# Shaping a minibinder for a Thoeris anti-defense 2-like protein

The target is a Thoeris anti-defense 2-like domain-containing protein from Lactococcus, possibly a single domain of it.

Target sequence: MNIIEATKKAVDENKAIYRKSLPHIKFVPTNSKNAAFIAFSDDNDRSAGRMWNPMAKDILSNDWEVLN

Starting binder, 81 residues: DLKQEIEDLISESEKTDSLQIYRAYAHYILRLALKHYPGSKRIKKLKNQGKEVLKNAKSAKEAKKGMRKVYKGILKEIDNN

Modelled complex:
């Protein structure tokens, strides 16, 4: 799905999104205007809780999924 | 307003039942607090305490319970500054 569809579903369900091509990094959509999206990975000690700075190709991708 | 942003993020973080998502919020909140008070030994101590809670928690419920004192301390320190 595209990022808009994935973000809508993730916000409604309090879940995260990820790209199938980059499955190790997940993003929490927030309603905080300063946080925006919070990135995390399976290694919570090294990549815990950073603000996501997307590339244009990430925004335009259609391989977004909602994390179960 | 930093205090309001942290309170809003804490409130949002309470909605999830996912430990992974809760940890993401909590680590961001801890980073945000220290970023604004980089010289505060109290905030640094609270951040380290919070990181230990998040490392040891086995569920979102357990993490939320352990983080209450950490967040209360952070918000109180912000009030003092």
């Amino acid at each position: 799905m595209n990022i808009i569809e994935a973000t809508k579903k993730a916000v409604d369900e309090n879940k995260a999104i990820y790209r199938k091509s980059l499955p190790h990094i997940k993003f929490v959509p927030t309603n905080s205007k300063n946080a925006a999206f919070i990135a995390f990975s399976d290694d919570n000690d090294r990549s815990a809780g950073r603000m996501w700075n997307p590339m244009a190709k990430d925004i335009l991708s259609n391989d977004w999924e909602v994390l179960n | 307003d930093l205090k309001q942003e942290i309170e809003d993020l804490i409130s949002e973080s309470e909605k999830t039942d996912s430990l992974q998502i809760y940890r993401a919020y909590a680590h961001y909140i801890l980073r945000l607090a220290l970023k604004h008070y980089p010289g505060s030994k109290r905030i640094k101590k609270l951040k380290n305490q919070g990181k230990e809670v998040l490392k040891n928690a086995k569920s979102a419920k357990e993490a939320k319970k352990g983080m209450r004192k950490v967040y209360k301390g952070i918000l109180k320190e912000i009030d003092n500054n």

The site spans target strands carrying V28, I38, F40 and G49 to M51, with loops around N14 and from T30 to A35. The binder faces it with helices 1 and 2. All structures and binding outcomes here are computed, not measured. Each step mutates the incumbent, the best design so far, and residues belong to the binder unless marked as the target's.

## Helix 2 and the strand surface

Problem 1. What verdict would you give E12A, T16I and Y28N for binding the target?

Solution. Neutral; predicted binding is flat, and the starting design stays. A12 loses a hydrogen bond to the target's N31 backbone. N28 gives up target A35 but bonds to the target's G49 backbone, while L32 reaches target N34. Gains and losses may cancel.

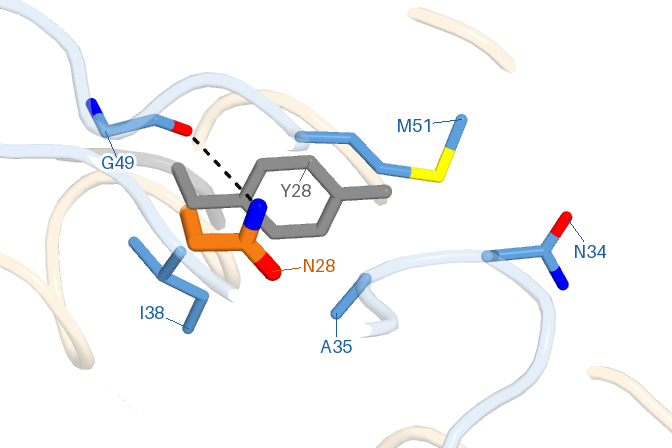
Y28N near target A35, I38 and G49, with the old side chain gray, the new one orange and target residues blue. Only one of the repeated predictions is pictured each time, with dashes for its possible hydrogen bonds; the text goes by what most predictions agree on, which may be fewer bonds.

Problem 2. Up, down or flat: how do E12S, A24N and Y28F affect binding?

Solution. Down, by prediction. The variant has no reliable placement, so contacts cannot explain the result. In the incumbent, A24 sits against target F40, where a polar amide may fit poorly.

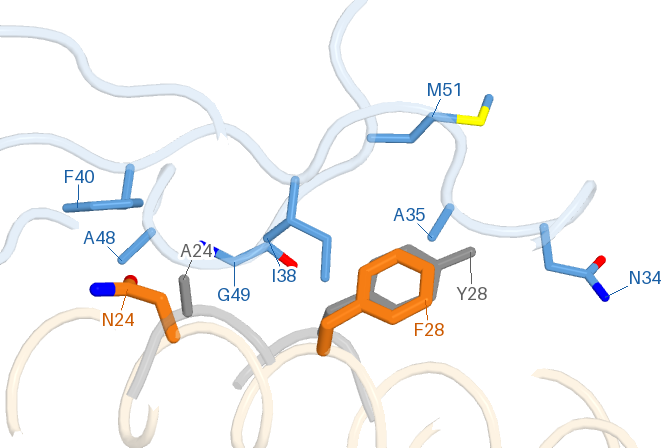
Y28F and A24N near target A35, I38, F40 and G49.

Problem 3. Should E5K, T16I and Q20D go into affinity maturation?

Solution. No; they are predicted to undermine binding. E5 normally hydrogen-bonds to target N34, and Q20 rests on target F40. Changing charge at both spots may hurt, but the new pose is too uncertain to tell.

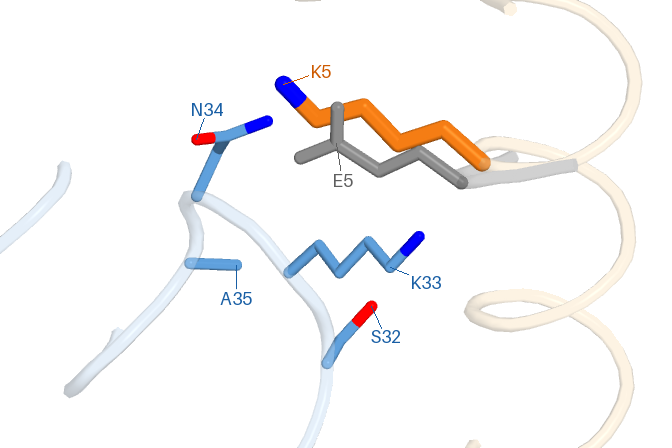
E5K beside target S32, K33 and N34.

Problem 4. Is binding lost with H27L, Y28M and Y71F?

Solution. No, predicted binding is gained, and all three mutations enter the incumbent. M28 keeps the tyrosine's contacts with target A35, I38 and G49 and adds target R50 and M51, perhaps because a flexible chain follows the surface better than a ring. L27 still meets target A48, and F71 makes no lasting contact. R31 gains a bond to the target's G49 backbone as E12 loses its bond. No mutation can be credited alone.

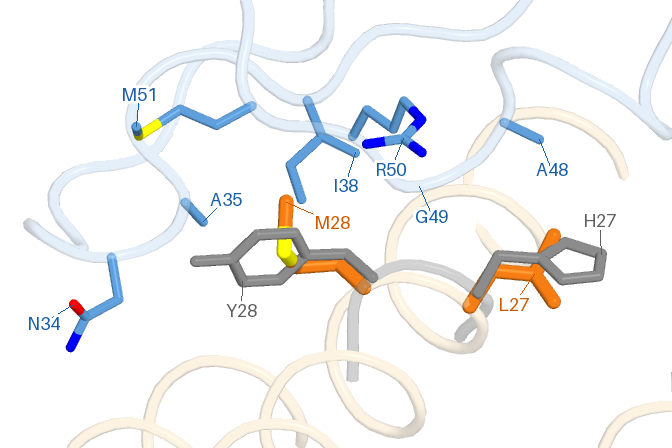
Y28M and H27L near target I38, A48, R50 and M51.

## Helix 1 and the adjoining face of helix 2

Problem 5. Suppose E5L, L9F, I21A and L27E are introduced. What happens to binding?

Solution. It is expected to weaken greatly, and no dependable pose emerges. Leucine cannot make E5's side-chain hydrogen bond, and alanine probably covers little of I21's patch on target K15, A16, V28 and F40.

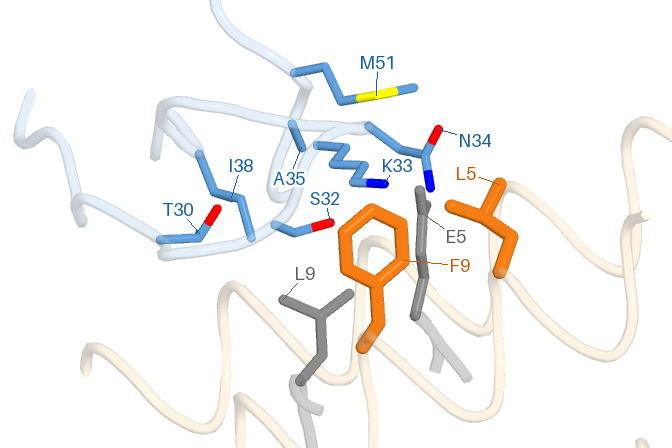
L9F and E5L near target T30, S32, N34 and A35.

Problem 6. Where does the E5Q, L9Q and R31D variant land relative to the incumbent?

Solution. Far below it in predicted binding. The hydrogen bonds to target N34 and G49 disappear, and Q9 only grazes target S32, where leucine also covers target T30 and A35. D31 removes a like-charge pairing with target R50 but forms no salt bridge.

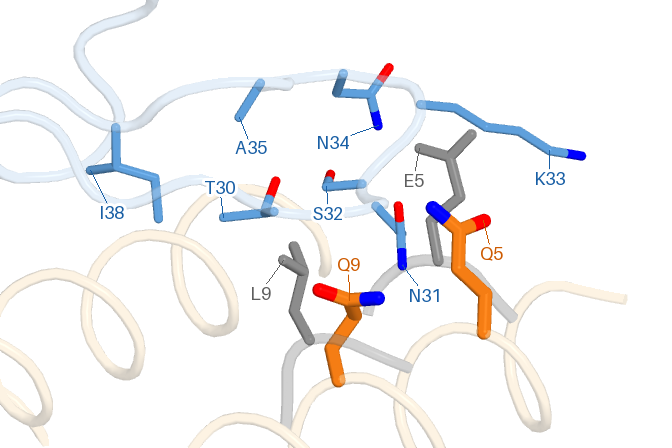
E5Q and L9Q along the target loop from T30 to A35.

Problem 7. What is your verdict on E7K, E12Q and Y25I?

Solution. Favourable; predicted binding goes up, making this the incumbent. Q12 bonds to the target's P29 backbone, where E12 has no stable partner. I25 lets go of target T30 but keeps target V28 and I38, plausibly a good match for its compact aliphatic chain. K7 stays off the interface. The individual contributions are unresolved.

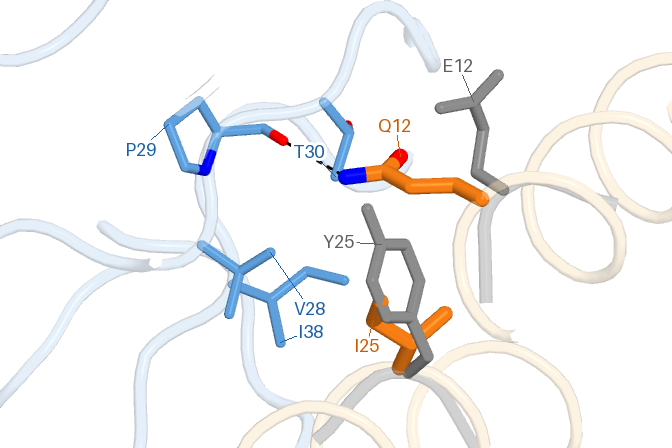
Y25I and E12Q near target V28, P29, T30 and I38.

Problem 8. Do L9F, Q20S, I25Y and M28Y leave binding up, down or flat?

Solution. Sharply down, in the prediction. F9 adds target I38 and Y25 regains target T30, but Y28 loses target R50 and M51, while E5 and Q12 shed hydrogen bonds. Three bulky rings may shift helix 1 away from its polar partners.

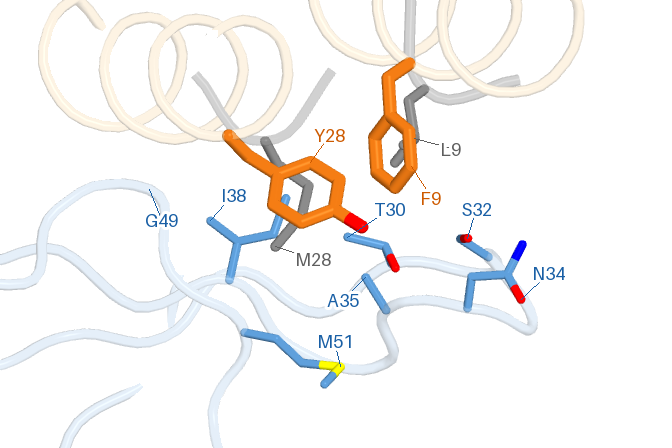
M28Y and L9F near target T30, A35, I38 and M51.

Problem 9. Do I25L, M28G and L32S belong in affinity maturation?

Solution. No; computed binding falls. L25 loses target I38, G28 abandons most of methionine's broad footprint, and S32 only skims target N34. Reduced nonpolar packing is the likely cost.

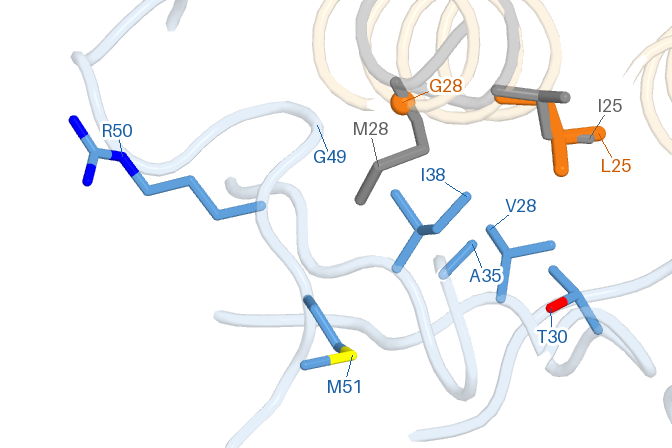
M28G and I25L near target V28, I38, G49 and M51.

## Around target F40 and the S32 loop

Problem 10. Is binding lost with K15T, Q20M and A24Y?

Solution. Yes, predicted binding declines steeply. Without a trustworthy pose the cause is unknown, though tyrosine may be too large for the space A24 occupies against target F40.

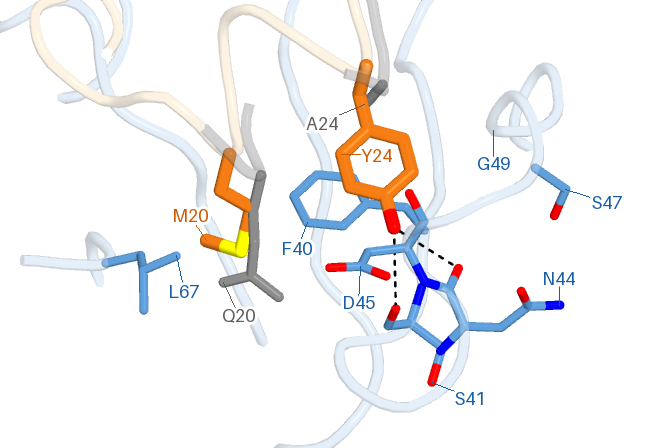
A24Y and Q20M near target F40, S41 and L67.

Problem 11. Suppose the binder takes L9K, A24T and L27S. How does binding respond?

Solution. It is predicted to weaken greatly. K9 trades leucine's packing for hydrogen bonds to target T30, S32, N34 and A35, which may not repay burying a charge. T24 adds target V28 and I38, but I25 loses target I38 and I21 loses target A16, suggesting crowding.

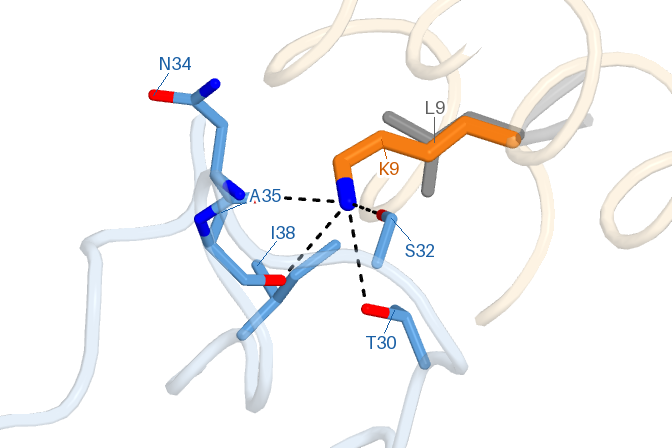
L9K among target T30, S32, N34 and A35.

Problem 12. Where do E5Q, L9S and Q20H place the design against the incumbent?

Solution. Far below it, as modelled. Q5 retains just one of glutamate's hydrogen-bonding partners, target N34, and the short S9 no longer holds the loop. H20 keeps target F40 and adds target D42, apparently too little compensation.

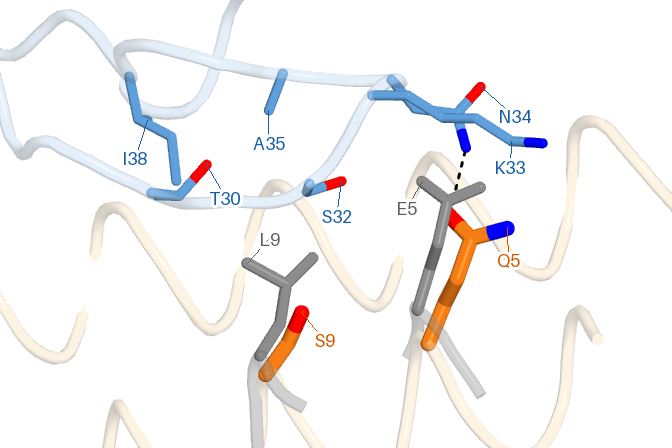
E5Q and L9S near target T30, S32, N34 and A35.

## The strands and their flanking loops

Problem 13. How would you judge E5D, I25Y, L27H and M28F?

Solution. Very unfavourable; predicted binding drops a long way. D5 still bonds to target S32 and N34, but F28 misses target R50 and M51, L9 loses target A35, and Q12 loses its backbone bond. As in step 8, rings at 25 and 28 may unsettle helix 1.

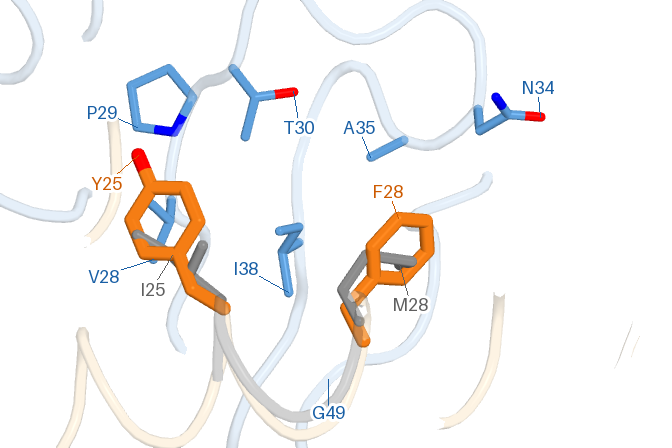
M28F and I25Y near target V28, T30, A35 and I38.

Problem 14. Up, down or flat: what do Q12R, K15L and L32R do to binding?

Solution. Down, by a large predicted margin. R12 exchanges the bond to the target's P29 backbone for glancing contacts, while L15 and R32 keep their respective target partners, N14 and N34. The lost bond or added positive charge near target K15 may contribute.

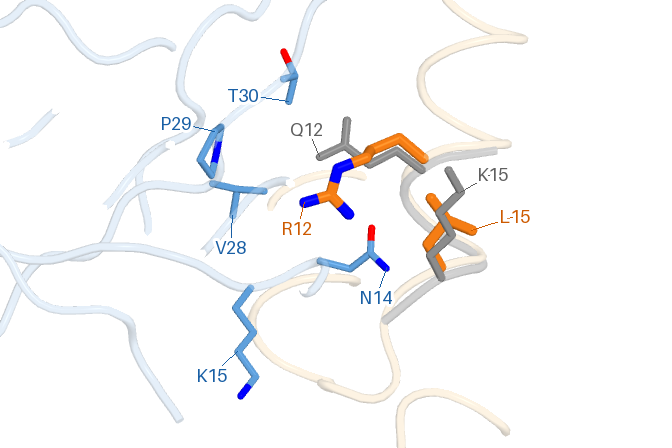
Q12R and K15L near target N14, K15 and P29.

Problem 15. Should D1N, E5D and M28Y advance to affinity maturation?

Solution. No; they are expected to undermine binding severely. N1 has no steady partner, and D5 keeps bonds to target S32 and N34. Y28 bonds to the target backbone at N34 and A35 but loses target M51, while L9 loses target A35. The ring may compete with L9 for this loop.

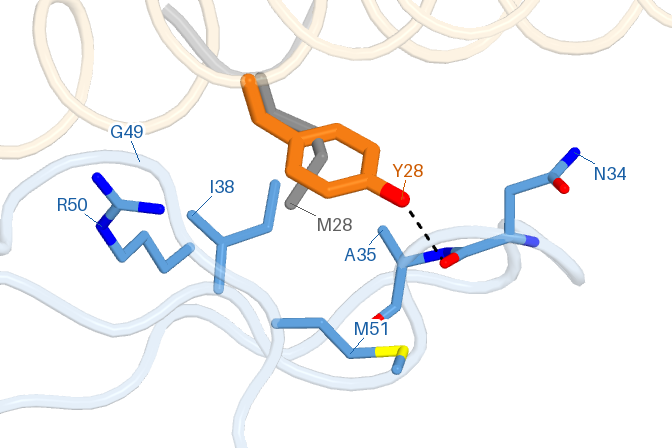
M28Y near target N34, A35, R50 and M51.

Problem 16. Is binding lost with Q20F, A24M and R31P?

Solution. Yes, modelled binding declines heavily. F20 and M24 spread around target F40, yet I21 loses that ring and I25 loses target I38. P31 drops the bond to the target's G49 backbone and may distort helix 2, since proline lacks a backbone amide hydrogen.

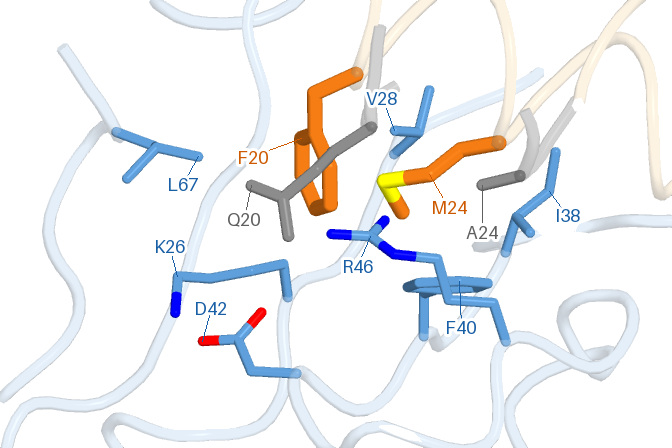
A24M and Q20F near target K26, V28, F40 and L67.

Problem 17. Suppose D1S, E5D, I21V and R23K are introduced. What happens to binding?

Solution. It is predicted to improve, and all four mutations are kept. D5 preserves the bonds to target S32 and N34 and also packs against the serine. V21 keeps target K15 and V28 but releases target A16 and F40, while S1 and K23 make no lasting contact. T16 now bonds to the target's N14 backbone, and Q12 meets target T30. Shorter side chains may allow closer seating, though none is tested alone. E5D's presence here makes it a less likely culprit in steps 13 and 15.

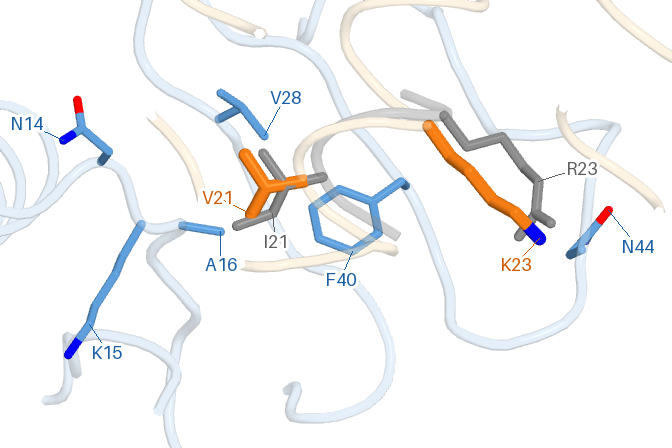
I21V and R23K near target K15, V28, F40 and N44.

## The whole interface

The design from step 17 is the best overall, with far better predicted binding than the start and a confidently modelled interface. It carries D1S, E5D, E7K, E12Q, I21V, R23K, Y25I, H27L, Y28M and Y71F.

Final sequence: SLKQDIKDLISQSEKTDSLQVYKAIALMILRLALKHYPGSKRIKKLKNQGKEVLKNAKSAKEAKKGMRKVFKGILKEIDNN

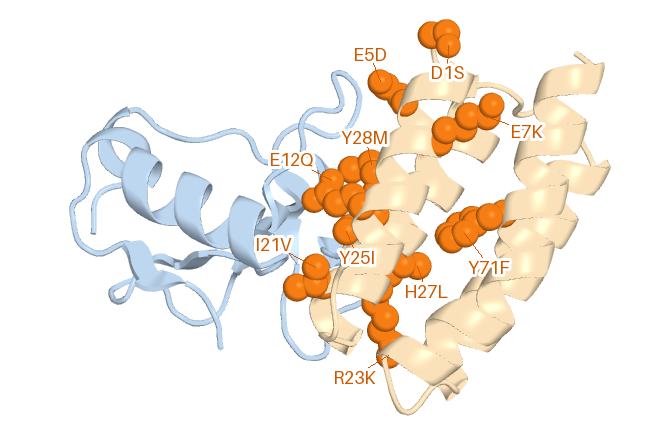
The final complex, with the target pale blue, the binder pale orange and side chains that differ from the start as orange spheres.

Because mutations come in groups, preferences at single positions are inferences. On helix 1, the predictions favour an acidic residue at 5 to hydrogen-bond with target S32 and N34, leucine at 9 against the same loop, and glutamine at 12 for the target's P29 backbone.

On helix 2, they favour glutamine at 20 and a small alanine at 24 against target F40, with compact aliphatic chains at 21 and 25 over target V28. Flexible methionine at 28 spans target A35, I38, G49 and R50, and arginine at 31 bonds to the target's G49 backbone despite the like charge nearby.

The predictions argue against polar or aromatic replacements at 9, larger residues at 24, restored rings at 25 and 28, glycine at 28, and aspartate or proline at 31. Above all, they favour filling the strand surface without dislodging the hydrogen bonds around it.